The binder, an antibody Fv, covers a patch of strands and loops on Gar1, an H/ACA RNA-protein complex protein from Nitrososphaerota. This surface includes a basic N-terminal segment, several hydrophobic side chains and an acidic loop. All structures and binding outcomes here are computational estimates, and none has been measured.

Target sequence: MSKLKRGPVFLGILLHNVGNEAVLKGKAVPRLGVKAYDEELNDVGYVTNIFGPVNSHFVAIKLTTDKKYPQGSKFYIME

Starting design: VH: EVQLVESGGGLVQPGGSLRLSCAASEINFGKYELRWVRQAPGKGLEWVSDIDTDGDTDYADSVKGRFSISRDNSKNTMYLQMSDLRAEDTAVYYCARSAGVAPSIMFVWGQGTTVTVSS VL: DIQMTQSPASLSASVGDRVTISCQASQDINKRLNWYQHKPGRAPKLLIFDASFLLTGVPSRFSGSGSGTHFTLTISSLQPEDIATYYCLQGYDYPLTFGGGTKVEIK

Folding the sequences together gives this model.
């Protein structure tokens, strides 16, 4: 019942990695520390930073998985 | 890449029983909600049953009391025990695995196993 | 139970045509609608989840839109490989329910 009310929100697409952080071209503006999910909606890390212009922002995700994501990969949050 | 493989389909007489299995290649099958969906000849897709990560089950009215879904996470396998089978249960039976945290999305499907109920 | 009414039941169109398939829910399901493609003899395939999120590997000619009770799947330029039956599925409340399907053919 309640577990179906939350749904994915498109966070952004992967531009490149800097160490264990994925830098996305942002779509949603998340809260810092929220969990991030890959396209299968598996937990892959959390949001560490939001930066850049207000109308063209970037999102950094700290990855907590060993899986490697190619450029253009889509990431989601749950709301 | 995750693959789901159904097995156990076949020809069975009305009133008979059959057990379907769905096995996965991934180790953490227990992280996902699992489902059976069927398609009768010439018909659309019909949800049959699901089992969540806590083992809670649900059934379509048409199969309630006759079908029982279960899972064995240590074997990465889901089962459908079918009893009191009827001609209208004839279908291709698909297993499906949810997305991670959005259990209503059927992200991965198997190729199906055929059940034929006929005299 | 949430009833999903899908239309049309079948359609025939030419290669290159724009095709639109509709799905109507009996109650507000927010954006919790998924689109599946099913070709005979094959496993069903997820195309779009939560109304509009296109899965990687699905051709960009596919798109989805809608919220509340009315949803559409659009194929901007129909191709021969798009011959299939398309199903919507609501993911808002149990039991999860499919639309009746839309069979798409090339004339």
């Amino acid at each position: 019942m309640s577990k179906l009310k939350r749904g994915p929100v498109f966070l952004g697409i992967l531009l490149h990695n800097v160490g264990n952080e994925a830098v996305l071209k942002g779509k949603a503006v998340p809260r810092l520390g929220v969990k991030a999910y890959d396209e299968e909606l598996n937990d892959v890390g959390y949001v560490t930073n939001i930066f850049g212009p207000v109308n063209s922002h970037f999102v950094a995700i700290k990855l907590t998985t060993d899986k490697k994501y190619p450029q253009g990969s889509k990431f989601y949050i749950m709301e | 890449e995750v693959q789901l493989v159904e097995s156990g389909g076949g020809l069975v007489q009305p009133g008979g029983s059959l057990r379907l299995s769905c096995a996965a290649s991934e180790i953490n099958f227990g992280k996902y909600e699992l489902r059976w969906v069927r398609q009768a000849p010439g018909k659309g897709l019909e949800w049959v049953s699901d089992i969540d990560t806590d083992g809670d089950t649900d059934y379509a009215d048409s199969v309630k009391g006759r079908f029982s879904i279960s899972r064995d996470n240590s074997k990465n396998t889901m089962y459908l025990q079918m009893s009191d089978l009827r001609a209208e249960d004839t279908a291709v039976y698909y297993c499906a695995r949810s997305a991670g945290v959005a259990p209503s999305i059927m992200f991965v499907w198997g190729q199906g196993t055929t059940v034929t109920v006929s005299s | 139970d949430i009833q999903m009414t899908q239309s049309p039941a079948s359609l025939s169109a030419s290669v290159g045509d724009r095709v639109t398939i509709s799905c109507q829910a009996s109650q507000d399901i927010n954006k919790r609608l998924n689109w599946y493609q099913h070709k005979p003899g094959r496993a069903p395939k997820l195309l779009i989840f939560d109304a509009s999120f296109l899965l990687t590997g699905v051709p960009s000619r596919f798109s989805g839109s809608g919220s509340g009770t009315h949803f559409t799947l659009t194929i901007s330029s129909l191709q021969p490989e798009d011959i299939a039956t398309y199903y919507c599925l609501q993911g808002y409340d149990y039991p999860l329910t499919f639309g009746g399907g839309t069979k798409v053919e090339i004339k």

Numbering is sequential along each chain, without an antibody numbering scheme. Each variant is built on and compared with the reference, the best design so far.

## Variant 1

Heavy-chain R97I and F107K alter CDR-H3, where Arg97 forms a salt bridge with target Glu40 and Phe107 packs against target Glu39 and Glu40. Predicted affinity is far lower. No reliable pose emerges, so new contacts cannot be read. Losing the charge pair or the aromatic surface could each be responsible.

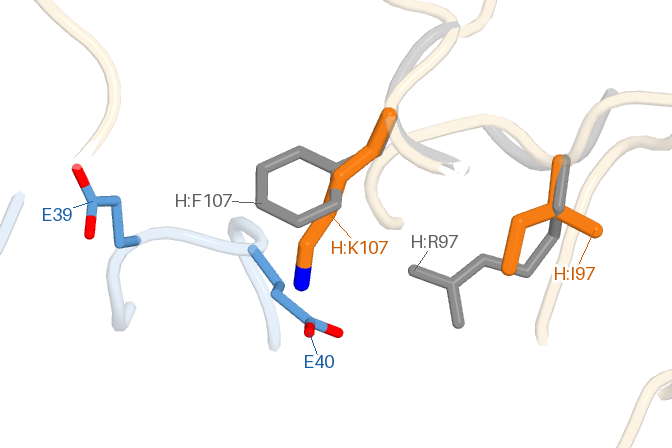
Heavy-chain R97I and F107K are overlaid on the earlier pose near target Glu39 and Glu40, with old side chains gray, new ones orange and target residues blue. These views use one predicted model apiece and draw its polar contacts as dashes; the discussion ignores those that don't recur across predictions.

## Variant 2

Light-chain F53L replaces a CDR-L2 ring lying against target Pro8, Val9, Phe10 and Tyr76. The variant is predicted to bind better and becomes the reference. Leucine keeps only Pro8 and Tyr76. A smaller hydrophobic group may fit more comfortably, though the contacts alone do not explain the gain.

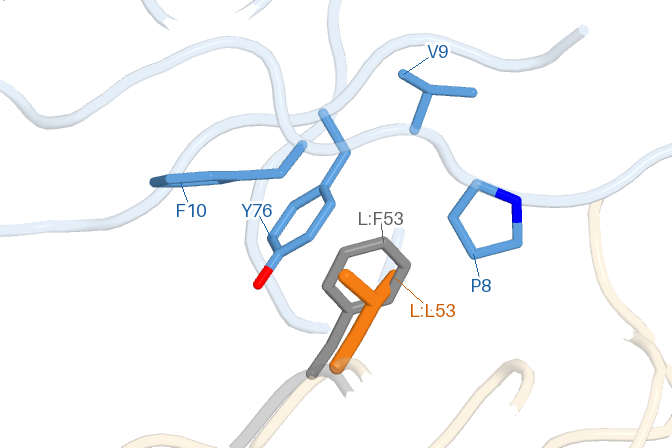
Light-chain F53L is shown with target Pro8, Val9, Phe10 and Tyr76.

## Variant 3

Heavy-chain A102M lengthens a CDR-H3 residue that grazes target Leu41 and Met78, while light-chain L33V shortens a CDR-L1 residue with no steady target contact. Predicted affinity increases, and both swaps are carried forward.

Met102 packs against target Pro8, Leu41 and Met78. The pose shifts: heavy-chain Gly100 and Val101 gain backbone hydrogen bonds to target Glu40 and Leu41, and heavy-chain Tyr32 meets target Asn42, while heavy-chain Pro103 leaves target Lys3 and Leu4. Flexible methionine plausibly fills a hydrophobic space, but Val33 may contribute indirectly.

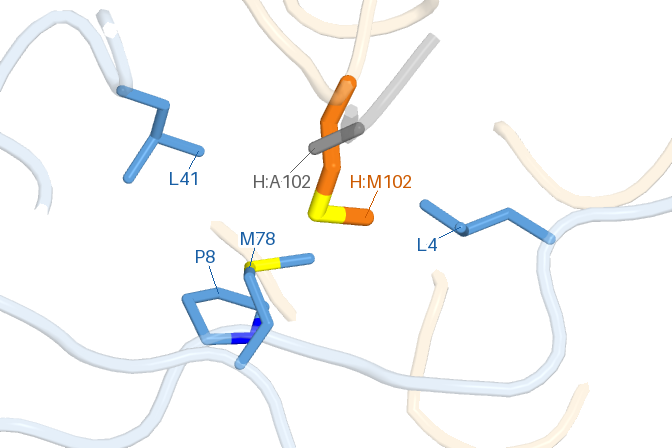
Heavy-chain A102M is shown with target Leu4, Pro8, Leu41 and Met78.

## Variant 4

Heavy-chain G100Y adds a ring where glycine hydrogen-bonds, backbone to backbone, with target Glu40. This variant is predicted to bind more weakly. Tyr100 keeps the bond and packs on target Asn42, but heavy-chain Tyr32 loses its packing there. The loop may have little room for bulk.

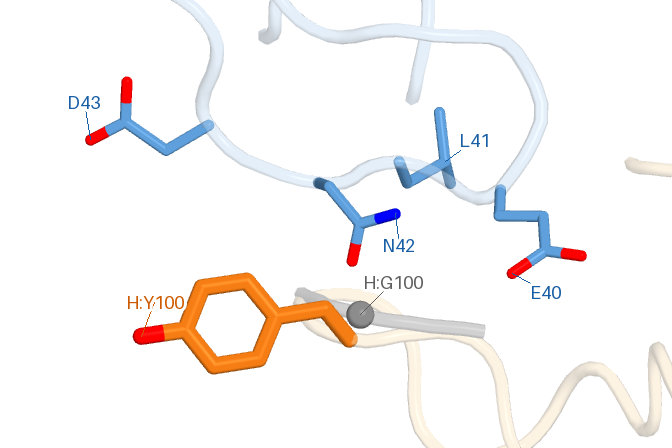
Heavy-chain G100Y is shown with target Glu40, Leu41, Asn42 and Asp43.

## Variant 5

Light-chain R32D reverses a CDR-L1 charge that brushes target Leu4 through Pro8, and L55H replaces a CDR-L2 leucine resting on target Glu39. Predicted affinity decreases sharply. Asp32 has no steady contact, His55 only grazes Glu39, and light-chain Thr56 loses its backbone hydrogen bond to Glu39. Either swap could account for the drop.

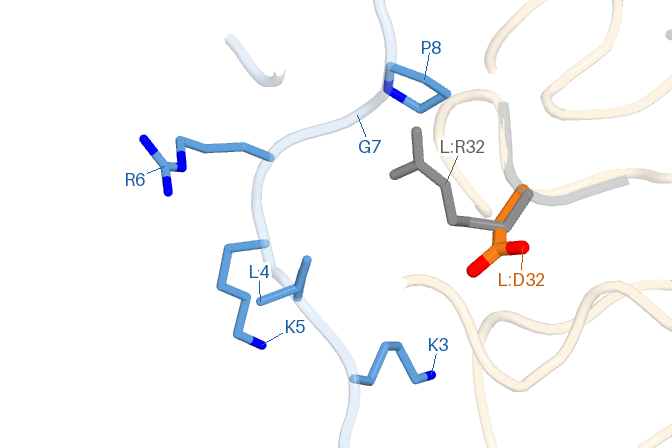
Light-chain R32D is shown with target Lys3 through Pro8.

## Variant 6

Heavy-chain G100Y, at the backbone link to target Glu40, now accompanies light-chain L55Y, at the contact with target Glu39. The pair is predicted to bind worse. Tyr55 packs on and hydrogen-bonds to Glu40, but Tyr100 has no steady contact and heavy-chain Val101 loses its backbone bond to target Leu41. G100Y is unfavorable alone, so Tyr55's own effect is uncertain.

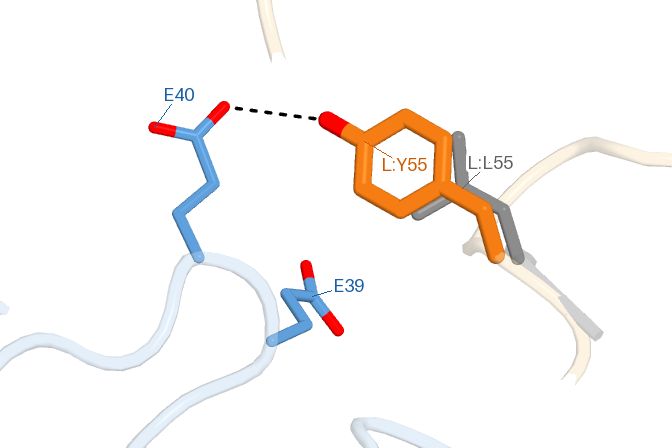
Light-chain L55Y is shown with target Glu39 and Glu40.

## Variant 7

Light-chain D50Q and L54W change CDR-L2, where Asp50 packs on target Pro8 and the Leu54 backbone hydrogen-bonds to target Lys74. Predicted affinity is much lower. Gln50 still touches Pro8, while Trp54 packs on Lys74 without the bond. The large ring may displace the backbone, although D50Q could also matter.

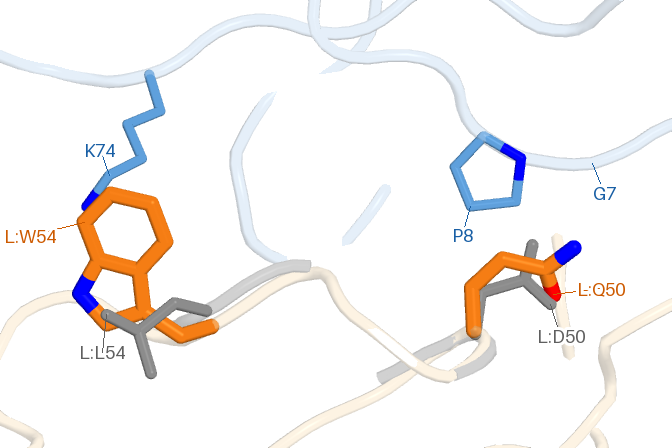
Light-chain L54W and D50Q are shown with target Gly7, Pro8 and Lys74.

## Variant 8

Light-chain L54W, at the backbone bond to target Lys74, is paired with T56N, where threonine hydrogen-bonds to target Glu39 through backbone and side chain. The variant is predicted to bind far more weakly. Asn56 keeps those bonds and adds one to Lys74, whereas Trp54 only skims target Lys74 and Tyr76. Its backbone bond is again missing, making tryptophan the likelier cause.

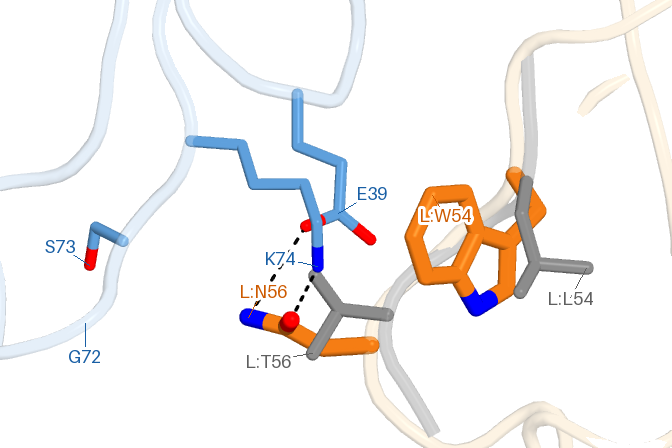
Light-chain T56N and L54W are shown with target Glu39, Gly72, Ser73 and Lys74.

## Variant 9

Heavy-chain S104L and M106I replace CDR-H3 residues that have no steady target contact. Predicted affinity is higher, and this becomes the reference. Leu104 reaches target Ser2, while Ile106 stays off the target. Added packing or a better-supported loop could explain the gain.

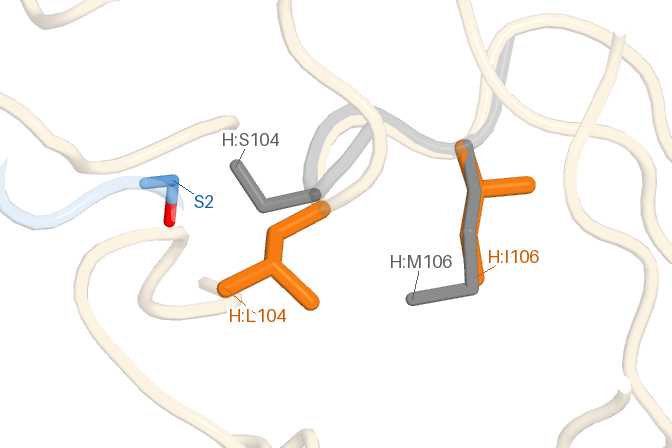
Heavy-chain S104L and M106I are shown with target Ser2.

## Variant 10

Light-chain D93N neutralizes a CDR-L3 aspartate that packs against target Lys3 and forms a salt bridge with it. Predicted affinity is essentially unchanged, so the reference stays. Asn93 makes no steady contact. The bridge probably contributes little, as is common for charge pairs exposed to water.

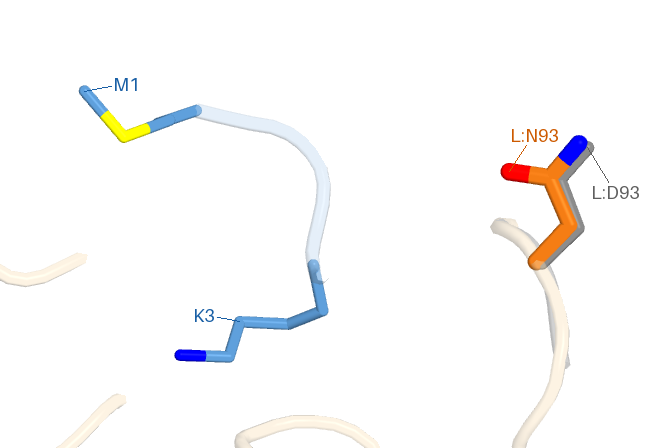
Light-chain D93N is shown with target Met1 and Lys3.

## Variant 11

Light-chain F49W enlarges a framework ring that sits against target Pro8 and Tyr76, and D93Q replaces the partner of target Lys3. The design is predicted to bind much worse. Trp49 keeps its contacts and adds target Leu41, while Gln93 loses Lys3. Since D93N tolerates that loss, crowding by tryptophan is the more likely explanation.

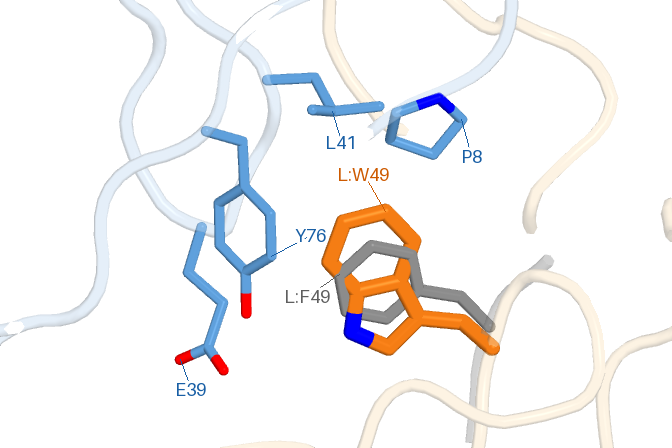
Light-chain F49W is shown with target Pro8, Glu39, Leu41 and Tyr76.

## Variant 12

Heavy-chain L104P and I105P put prolines in CDR-H3, where Leu104 touches target Ser2 and Ile105 brushes target Leu41. Predicted affinity decreases greatly, and the binder cannot be placed with confidence. Proline restricts the backbone and lacks an amide hydrogen, so the pair may distort the loop.

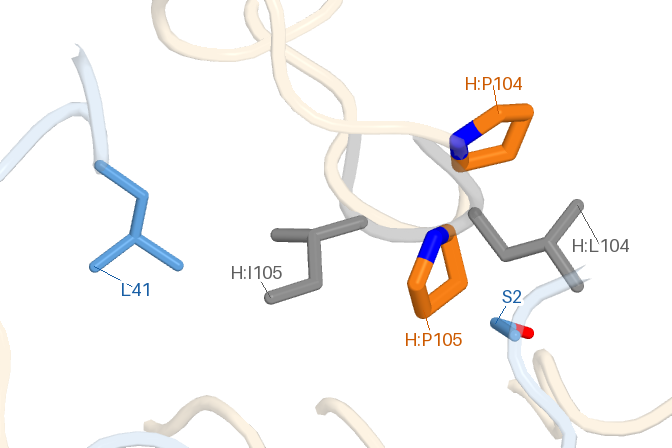
Heavy-chain L104P and I105P are overlaid on the earlier pose near target Ser2 and Leu41.

## Variant 13

Light-chain L54M and D93E revisit the backbone bond to target Lys74 and the salt bridge to target Lys3. The variant is predicted to bind about equally well and is not kept. Glu93 has no steady contact, but Met54 preserves the backbone bond. Unlike tryptophan, a slim, flexible side chain appears to fit.

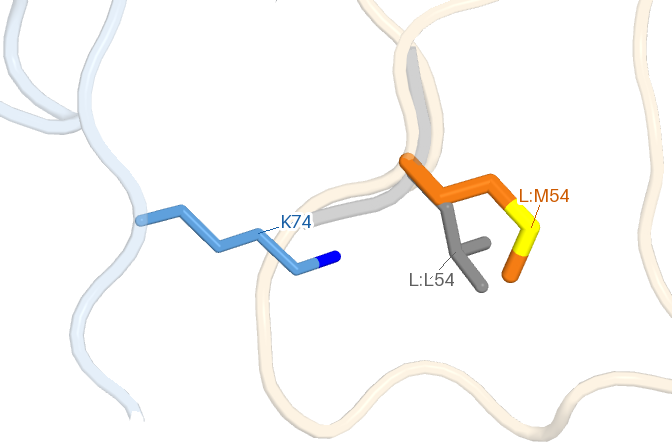
Light-chain L54M is shown with target Lys74.

## Variant 14

Heavy-chain V101T puts a hydroxyl on a residue packed against target Tyr37, Leu41 and Met78, while light-chain D50S shortens a contact with target Pro8. Predicted affinity is far lower.

Ser50 still meets Pro8. Thr101 keeps the backbone bond to Leu41 but trades its packing for hydrogen bonds to target Asn42 and Asp43. The pose shifts, breaking heavy-chain Arg97's salt bridge to target Glu40. A polar group probably suits this hydrophobic patch poorly, though neither swap is tested alone.

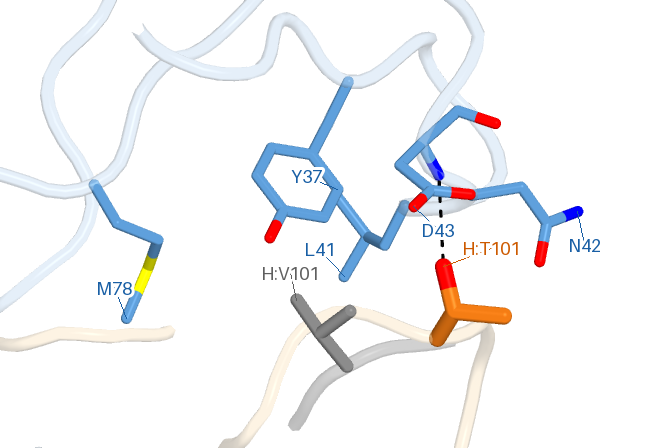
Heavy-chain V101T is shown with target Tyr37, Leu41, Asn42, Asp43 and Met78.

## Variant 15

Heavy-chain L104S restores serine where leucine touches target Ser2, and light-chain N30Y enlarges a CDR-L1 residue that grazes target Lys5. Predicted affinity holds about level, leaving the reference in place. Ser104 loses its contact, while Tyr30 packs on Lys5. The effects may cancel, or both may be small.

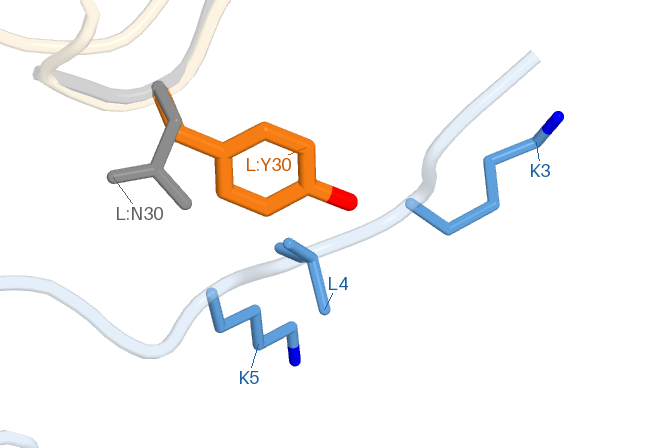
Light-chain N30Y is shown with target Lys3, Leu4 and Lys5.

## Variant 16

Heavy-chain Y32F removes the hydroxyl from a CDR-H1 tyrosine that packs on and hydrogen-bonds to target Asn42. Predicted affinity barely changes, and the swap is not kept. Phe32 retains the packing, suggesting that the hydrogen bond is dispensable.

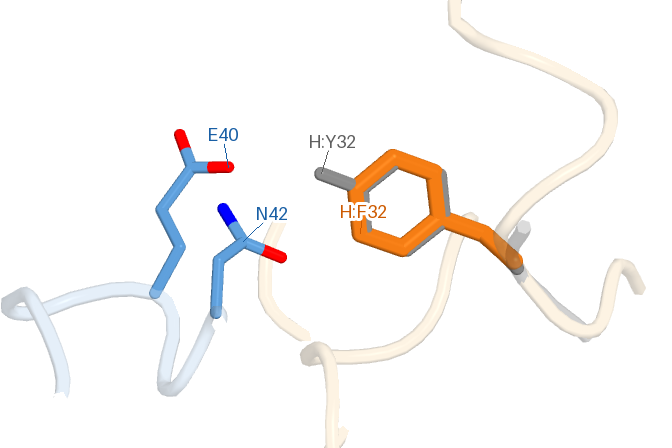
Heavy-chain Y32F is shown with target Glu40 and Asn42.

## The final design

Variant 9 is the best overall, carrying heavy-chain A102M, S104L and M106I with light-chain L33V and F53L. Its interface is modelled with confidence, and it is predicted to bind far more tightly than the starting design.

Final design: VH: EVQLVESGGGLVQPGGSLRLSCAASEINFGKYELRWVRQAPGKGLEWVSDIDTDGDTDYADSVKGRFSISRDNSKNTMYLQMSDLRAEDTAVYYCARSAGVMPLIIFVWGQGTTVTVSS VL: DIQMTQSPASLSASVGDRVTISCQASQDINKRVNWYQHKPGRAPKLLIFDASLLLTGVPSRFSGSGSGTHFTLTISSLQPEDIATYYCLQGYDYPLTFGGGTKVEIK

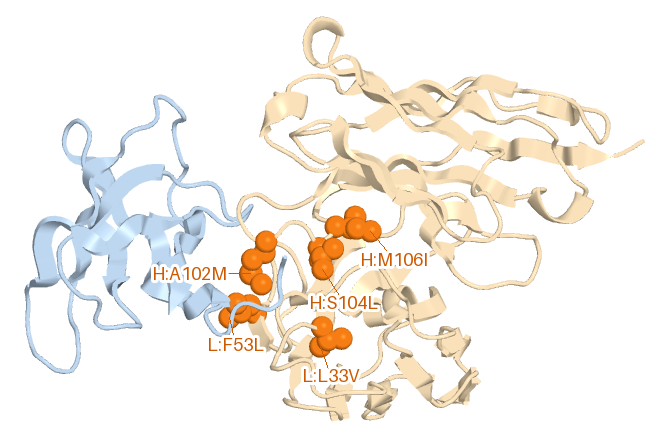
The final complex shows the target in pale blue, the binder in pale orange and side chains that differ from the start as orange spheres.

The predictions favor moderately sized hydrophobic side chains over target Pro8, Tyr37, Leu41, Tyr76 and Met78, supplied by heavy-chain Val101 and Met102 and light-chain Phe49 and Leu53. Along the target's acidic loop, they favor keeping heavy-chain Arg97, Gly100 and Phe107 and light-chain Leu55 and Thr56. Light-chain Arg32 accompanies the target's N-terminal backbone, and a leucine or methionine at light-chain 54 preserves the bond to target Lys74. Much of this evidence comes from paired swaps.

The salt bridge to target Lys3 and the hydroxyl of heavy-chain Tyr32 appear optional. The predictions favor avoiding tyrosine at heavy-chain 100 and, less certainly, tryptophan at light-chain 49 or 54, a polar group at heavy-chain 101, and paired prolines at heavy-chain 104 and 105.